# Pairing with a strand and covering a helix: a minibinder for a sigma-54 factor interaction domain

A site built from a strand and a neighbouring helix poses two chemical problems at once. The strand's backbone needs hydrogen-bond partners in the proper geometry, while the nonpolar side chains around it need a complementary surface to shield them from water. The target here, a bacterial sigma-54 factor interaction domain-containing protein, presented such a site.

Target sequence: SGTGKELVARTIHAQGSRAGGPFMPVNCGAIPSELMESEFFGHKKGSFTGATSDKPGLFQAADGGTLFLDEVAELPLPMQVKLLRAIQEKSVRPVGAQGEVPVDVRILSATHKDLSQLVADGRFRHDLYYR

Starting minibinder, 74 residues: QNVFFIFDWPDEEGKLSSRFIARAAEIVAQLADDEELDEEEIERIVKEAIEAARKGPEAARRFTRDLARRRRRR

Here is the predicted structure of the unmutated complex.
Amino acid sequence: SGTGKELVARTIHAQGSRAGGPFMPVNCGAIPSELMESEFFGHKKGSFTGATSDKPGLFQAADGGTLFLDEVAELPLPMQVKLLRAIQEKSVRPVGAQGEVPVDVRILSATHKDLSQLVADGRFRHDLYYR
Amino acid sequence: QNVFFIFDWPDEEGKLSSRFIARAAEIVAQLADDEELDEEEIERIVKEAIEAARKGPEAARRFTRDLARRRRRR
Repeated sequence: SGTGKELVARTIHAQGSRAGGPFMPVNCGAIPSELMESEFFGHKKGSFTGATSDKPGLFQAADGGTLFLDEVAELPLPMQVKLLRAIQEKSVRPVGAQGEVPVDVRILSATHKDLSQLVADGRFRHDLYYR
Repeated sequence: QNVFFIFDWPDEEGKLSSRFIARAAEIVAQLADDEELDEEEIERIVKEAIEAARKGPEAARRFTRDLARRRRRR
């Protein structure tokens, strides 16, 4: 993109210990909510209508590198729970899969919204905010 | 009005260094949005912020304070 946020995030990645790994930018507001879990965590063929093949998620694509979550406040609360779990457990479970896949991903995030207000309104997880 | 959060960075130095880097990133992103910085200058300032954070909390606070003054003058 042409935004300063993404350029800054790319530079943080390039200057960090994971500079040799992938840099995966994601605009959380651009992903339809019904596809979001599959985009982040991947899916097995047949796990839902339209799942015509296995697909790795963005966490897997960013393994060993950096996942930049622009507009992180746009995540629905259930996705925030799954994001927190992925950070804590360093693993993800693709949709329709029985097992978890280990991932080692640095998370950078940005938002233009007031997260303290969203936490107060119940639209952003308190535990994710304090991480 | 950009807000940056950095999870797990730098992992050995704790959240204090991450917050200083995040604050510097916010200021630089705003300046870049205002078309006041080219890509090379953005990279240089971010590198300087990381180096300041690695030196310790006093260096990080001084760097962030000086950077915030630059933004206000614009």

Every structure and outcome below came from computation, and nothing was measured experimentally.

In the starting model, the binder's strand ran along target residues I107 to T111, and its two helices lay against the target helix bearing L7, V8, T11, I12 and Q15. A script chose the edits. Each mutant was made from, and compared with, the best design up to that point, called the parent. Edited residues always belong to the binder.

## N2Y, F7I, V28W and A29F

N2 rested on target K5, which A29 only grazed, and V28 met target V8. F7 paired with the backbone of target I107 and contacted I107, L128 and R131. The mutant underperformed in silico. It could not be placed reliably on the target, so the contacts offered no explanation, although two new aromatic rings on one helix may have caused crowding.

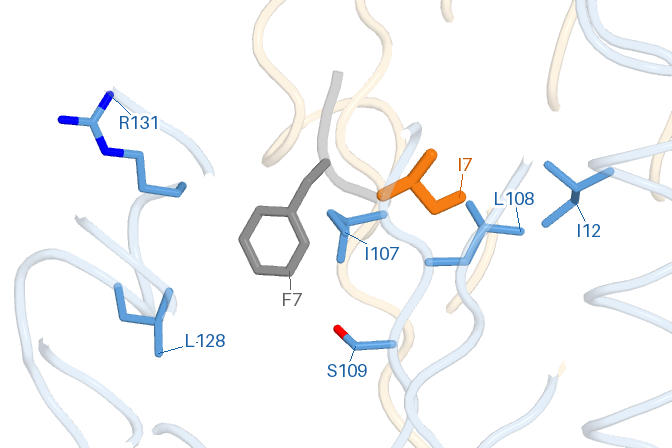
F7I near target I107, L128 and R131, with the old side chain gray, the new one orange and target residues blue. These views use one predicted model apiece and draw its polar contacts as dashes; the description keeps to bonds found in a majority of the models.

## F4D, F7Q, W9I and I50Q

F4 lay against target K5, V8 and A110, and F7 against I107, L128 and R131. W9 touched target R106, and I50 touched Q15. Predicted binding was far weaker, with no dependable pose. Making three nonpolar side chains polar probably sacrificed much hydrophobic burial, but no single edit could be blamed.

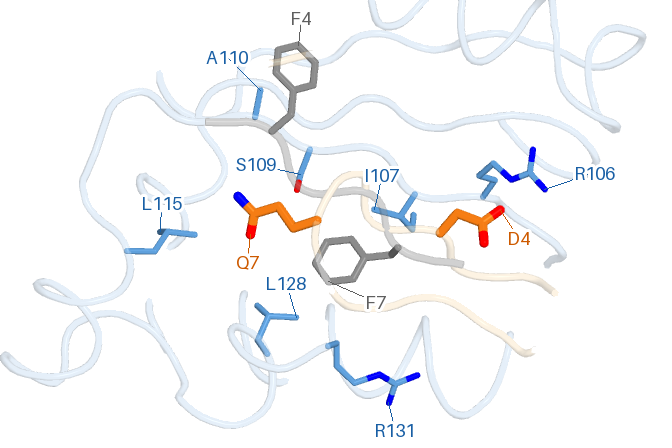
F4D and F7Q, laid onto the parent's pose, near target I107, A110 and L128.

## F4D and K47Y

F4 covered target K5, V8 and A110, while K47 leaned on target Q15. The predicted effect was negative, and the binder's position became uncertain. Burying a carboxylate beside valine and alanine is costly, which made F4D a plausible cause, though K47Y may have contributed.

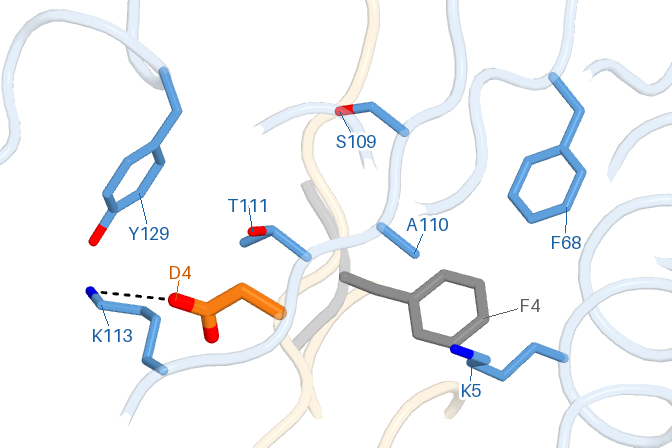
F4D among target K5, F68 and A110.

## F7L

F7 reached target L128 and R131 while pairing with I107. With leucine there, predicted binding was about the same. L7 of the binder touched target L108 instead, suggesting that the ring's original contacts were replaceable. The parent was retained.

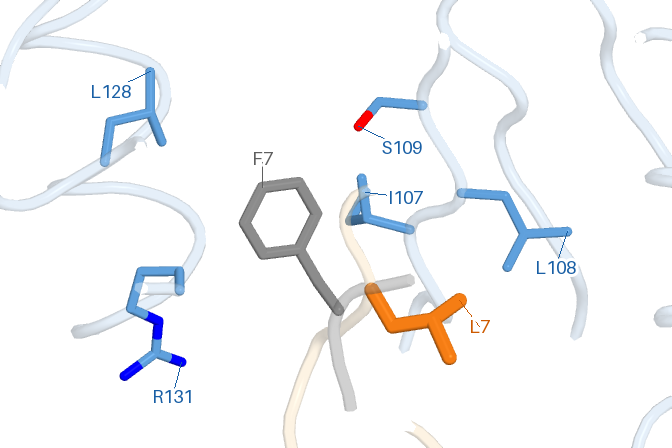
F7L beside target I107, L108 and L128.

## F5L

F5 hydrogen-bonded through its backbone to target S109 and laid its ring on L115 and Y129. The edit was roughly neutral in silico and was not kept. Leucine lost Y129 but preserved the S109 bonding and the L115 contact, which apparently sufficed.

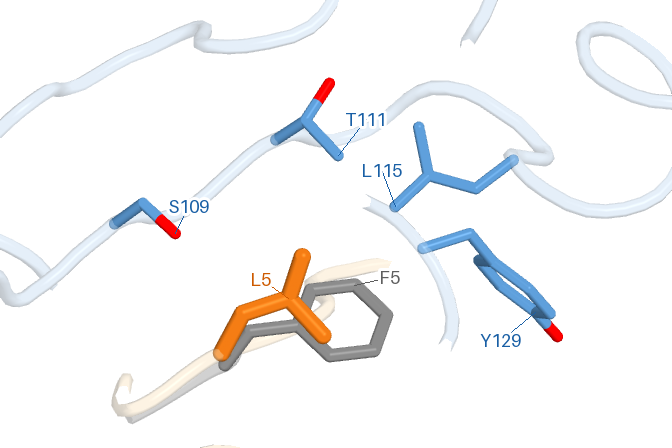
F5L with target S109, L115 and Y129.

## A25L

A25, on the first helix, only brushed target V8 and I12. The modelled interface neither improved nor deteriorated appreciably. Leucine settled against V8, but binder I21 lost its contact with target I12, so gain and loss may have cancelled. The starting design remained the parent.

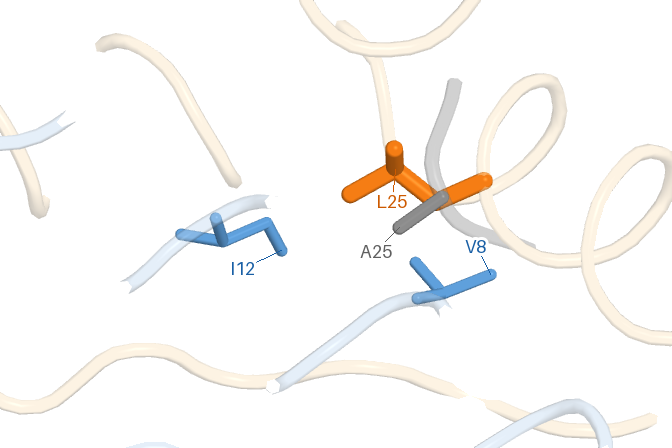
A25L facing target V8 and I12.

## N2P, D8Q, W9A and A29L

N2 contacted target K5 and W9 contacted target R106, while A29 and D8, respectively, just grazed those same residues. This mutant outperformed the parent in silico, and all four edits were carried forward.

L29 now covered target G4, K5 and V8, and Q8 paired with the backbone of target I107. P2 skimmed target T111 and H112, and binder A9 had no lasting partner. The pose also shifted: I6 replaced F5 opposite target S109, F7 gave up its pairing with I107, and F5 moved to the V8 and A110 patch formerly held by F4. In effect, the strand's register, its alignment with the partner strand, slipped by one residue. The new register or the added leucine packing may have helped, but the edits were not tested separately.

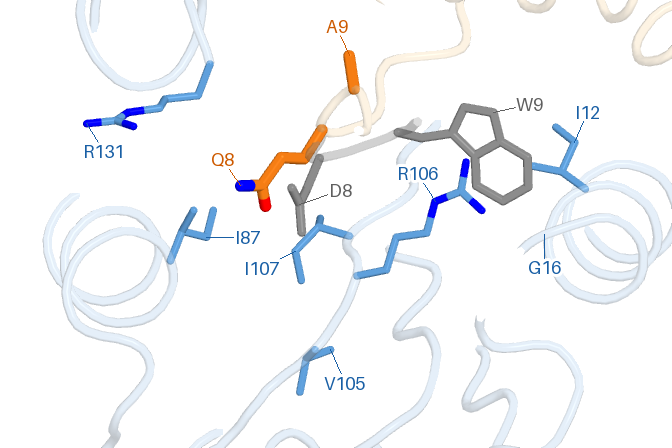
W9A and D8Q near target I87, R106 and I107.

## V3M

In the new parent, V3 sat in a loop against target K5. Predicted binding was essentially unchanged by methionine. M3 paired with the backbone of target T111 and touched D114, seemingly an even trade, and the edit was dropped.

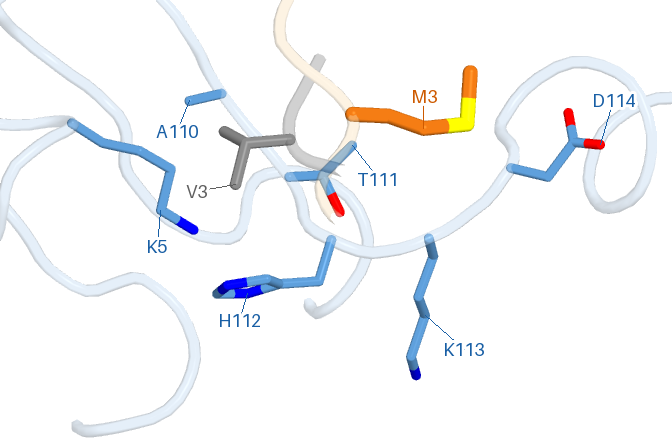
V3M near target K5, T111 and D114.

## F5V, D33E, E39M and I50V

F5 nestled among target V8, F68 and A110. D33 had no regular partner, E39 touched target L7, and I50 touched target I12 and Q15. The modelled interface deteriorated. V5 merely brushed target S109, and V50 kept only Q15. E33 and M39 behaved like their predecessors, and binder A9 picked up target R106. Losing the ring from its nonpolar patch was a likely, though unisolated, cause.

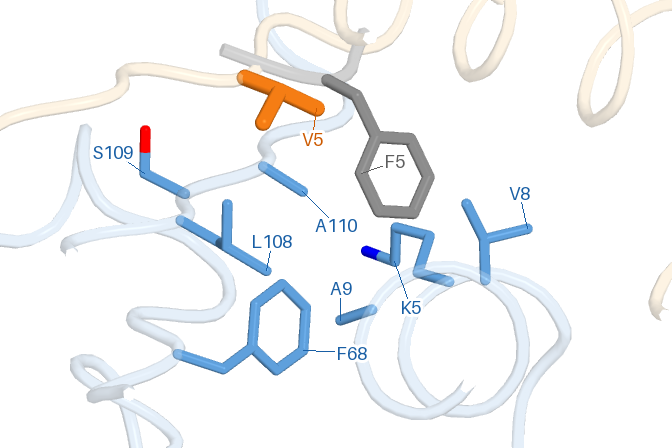
F5V beside target V8, F68 and A110.

## F7W

F7 now contacted only target L108. Tryptophan performed about as well in silico and was not adopted. It reached target I87, I107, L128 and R131, a reminder that a broader footprint need not improve a prediction.

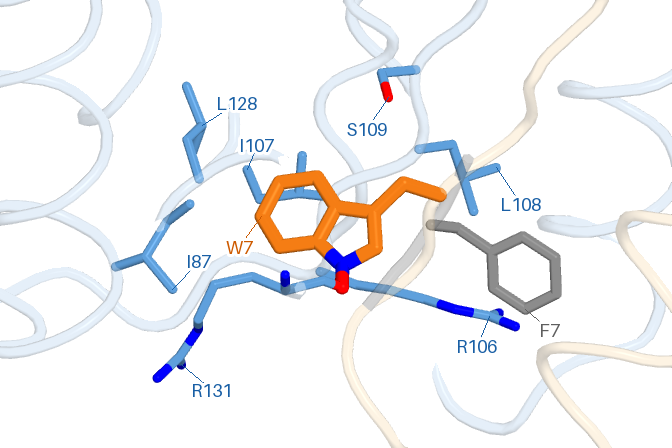
F7W among target I87, I107, L128 and R131.

## F5L and I50G

F5 occupied the patch at target V8, F68 and A110, and I50 spanned target I12 and Q15. The predicted effect was strongly negative, and no trustworthy pose emerged. Glycine removes side-chain packing and tends to destabilize helices, so I50G was a reasonable suspect, though this pair alone could not establish that.

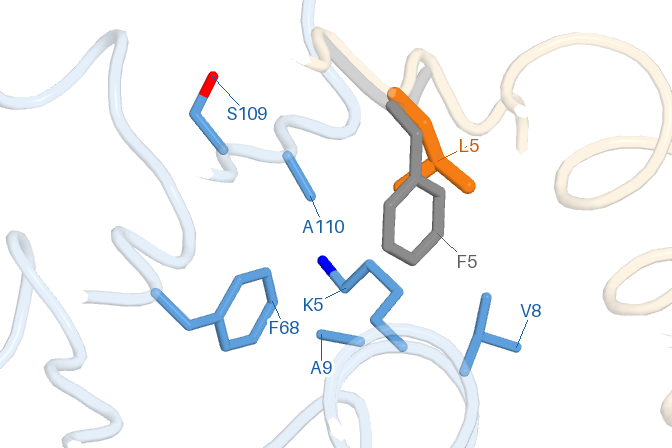
F5L near target V8, F68 and A110.

## I42A

I42, on the second helix, pressed against target L7. Shortening it to alanine made predicted binding much weaker and left the complex poorly defined. This lone edit suggested that the isoleucine's bulk was needed to cover L7, to support the binder's own fold, or both.

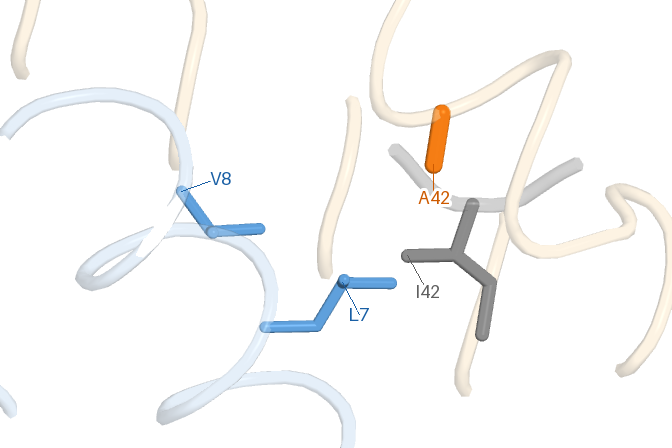
I42A opposite target L7 and V8.

## L29H

L29 lay across target G4, K5 and V8. The histidine mutant underperformed badly in silico, with no convincing placement. Glycine, valine and the aliphatic stem of lysine offer a largely nonpolar surface, which probably suited leucine better than a rigid, polar ring.

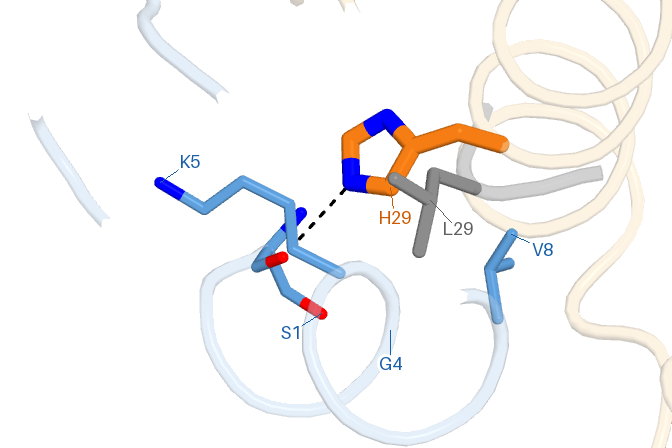
L29H against target G4, K5 and V8.

## F5L in the shifted register

F5 still contacted target V8, F68 and A110. Leucine alone left predicted binding about level, and the parent stayed. L5 paired with target S109 in place of I6 and touched L115, while F4 gained target A9 and I12, and F7 gained target I87. The strand seemed to compensate by sliding back toward its original register. This result also pointed to I50G, alone or in combination, as the source of the double mutant's large loss.

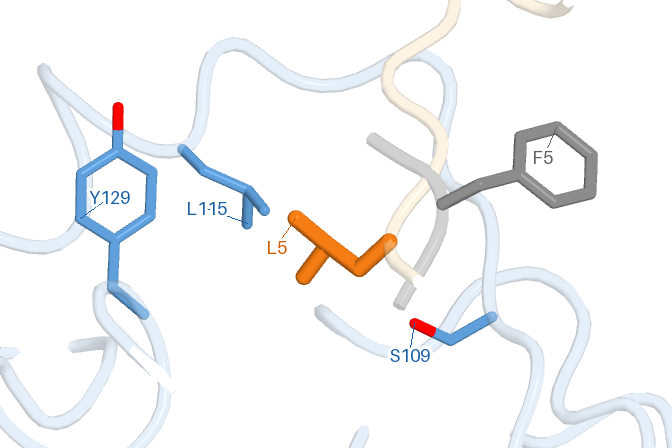
F5L, with the parent laid onto the new pose, near target S109, L115 and Y129.

## F7V

The ring of F7 rested on target L108. With valine, the modelled interface improved greatly, and this mutant became the parent. V7 still touched L108, while Q1 and F4 gained target H112 and the Q8 side chain bonded to the backbone of target I107. Valine is compact and β-branched, a shape that favors strands. It may have steadied this register in a way that phenylalanine and tryptophan did not. Leucine and isoleucine had been tried only before the shift, the latter alongside other edits.

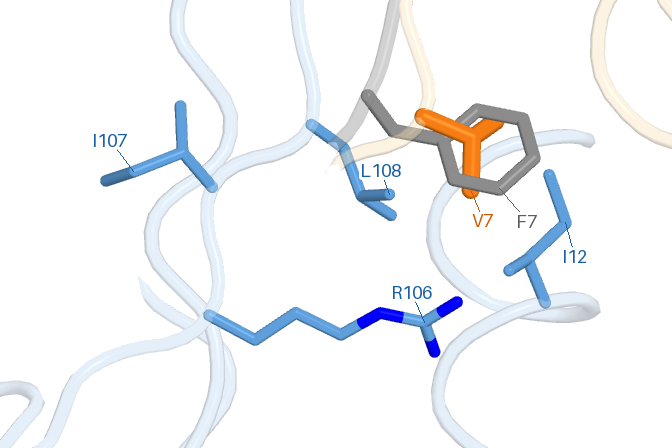
F7V beside target I12, I107 and L108.

## F4L, Q8I, S18E and R54Y

F4 paired with target T111 and touched H112, K113 and D114. Q8 bonded to target I107 through both backbone and side chain, S18 had no stable contact, and R54 bonded to the backbone of target Q15. Predicted binding fell sharply.

L4 and I8 kept their backbone pairing, and E18 even formed a salt bridge with target R106. However, the side-chain hydrogen bonds of Q8 and R54 vanished, as did the packing on target H112 to D114. Those losses presumably outweighed the gains, in unknown shares.

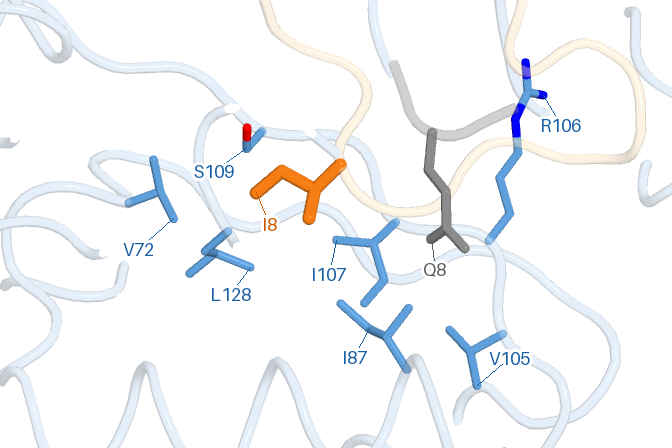
Q8I near target I87, I107 and S109.

## F4W and F5H

F4 lay along the target from T111 to D114, and F5 sat among target V8, A9, I12, F68 and A110. The modelled interface deteriorated severely. W4 took over much of that nonpolar patch, H5 displaced I6 as the partner of target S109, and Q1 and V3 lost their contacts. A large hydrophobic residue followed by a polar one probably pulled the strand out of the parent's register.

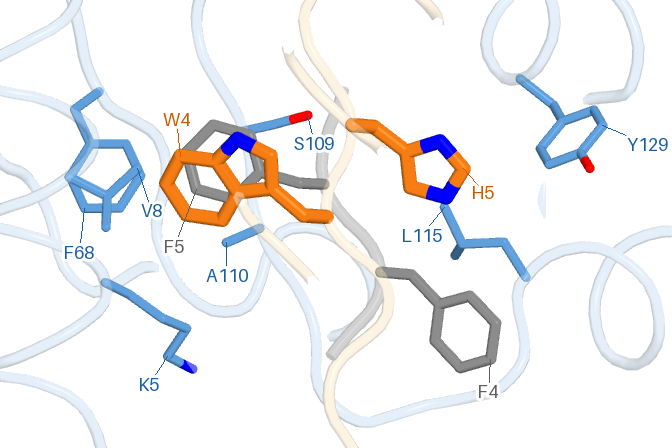
F4W and F5H with target V8, F68, S109 and L115.

## Q1L, A25V, E43Y and V46L

Q1 touched target H112, A25 skimmed target V8, E43 met target L7, and V46 fitted against target V8 and T11. The mutant fell far short of the parent in silico and had no reliable pose. Three larger side chains facing one target helix may have overfilled the space, but there were no contacts to confirm this.

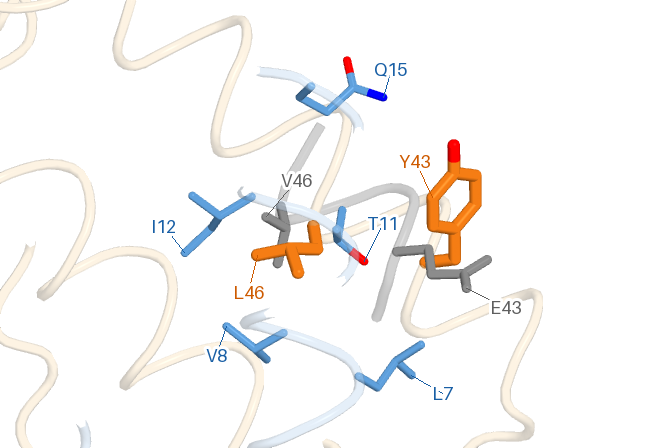
V46L and E43Y facing target L7, V8 and T11.

## F4H and I50V

F4 paired with target T111 beside the polar loop of H112, K113 and D114, while I50 contacted target I12 and Q15. The predicted effect was positive, and both edits were kept.

H4 preserved the T111 pairing and touched target L115, and V50 retained Q15. F5 gained target L108, and the Q8 side chain exchanged its bond to target I107 for bonds to S109 and the L128 backbone. Histidine may have suited the polar surroundings and competed less with F5 for the nonpolar patch. Neither edit was isolated, however, and I50V had also appeared in a mutant that underperformed.

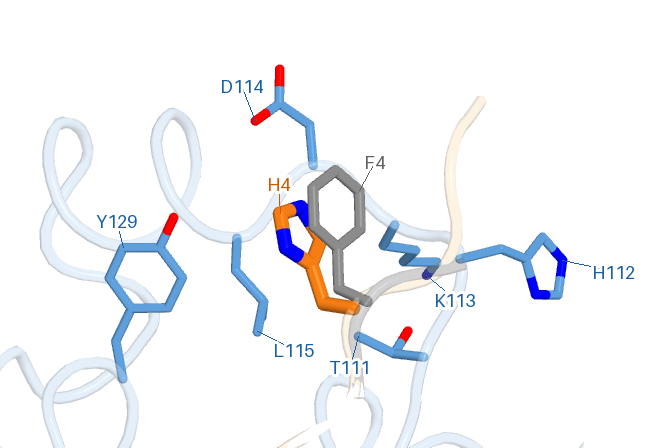
F4H beside target T111, H112, D114 and L115.

## What this target wants from a binder

That last mutant was the best design overall, with far stronger predicted binding than the start. It carried N2P, F4H, F7V, D8Q, W9A, A29L and I50V.

Final sequence: QPVHFIVQAPDEEGKLSSRFIARAAEIVLQLADDEELDEEEIERIVKEAVEAARKGPEAARRFTRDLARRRRRR

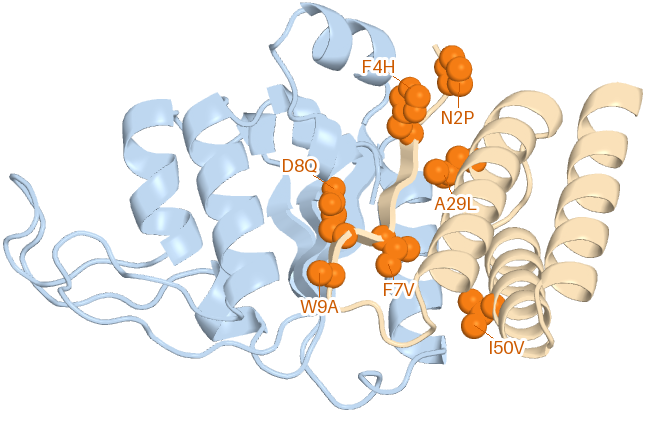
The final complex, with the target pale blue, the binder pale orange and side chains that differ from the start as orange spheres.

The predictions favored a strand in a particular register, with binder positions 4, 6 and 8 pairing with target T111, S109 and I107. In that arrangement they favored phenylalanine at position 5, set into the nonpolar patch around target V8, A9, I12 and A110, and compact valine over an aromatic ring at position 7, against target L108. F7V was the only single edit to give a gain. The best model also had histidine at position 4 and hydrogen-bonding side chains at Q8 and R54, although the evidence for these came from combined edits.

Along the target helix, the predictions favored aliphatic side chains of fitting size, most clearly L29 over target G4, K5 and V8, and I42 against target L7. V46 and V50 completed that surface. They disfavored histidine at position 29 and alanine at 42. Less certainly, they argued against glycine at 50, a small or polar residue at 5, and several bulkier side chains at once on the helical face.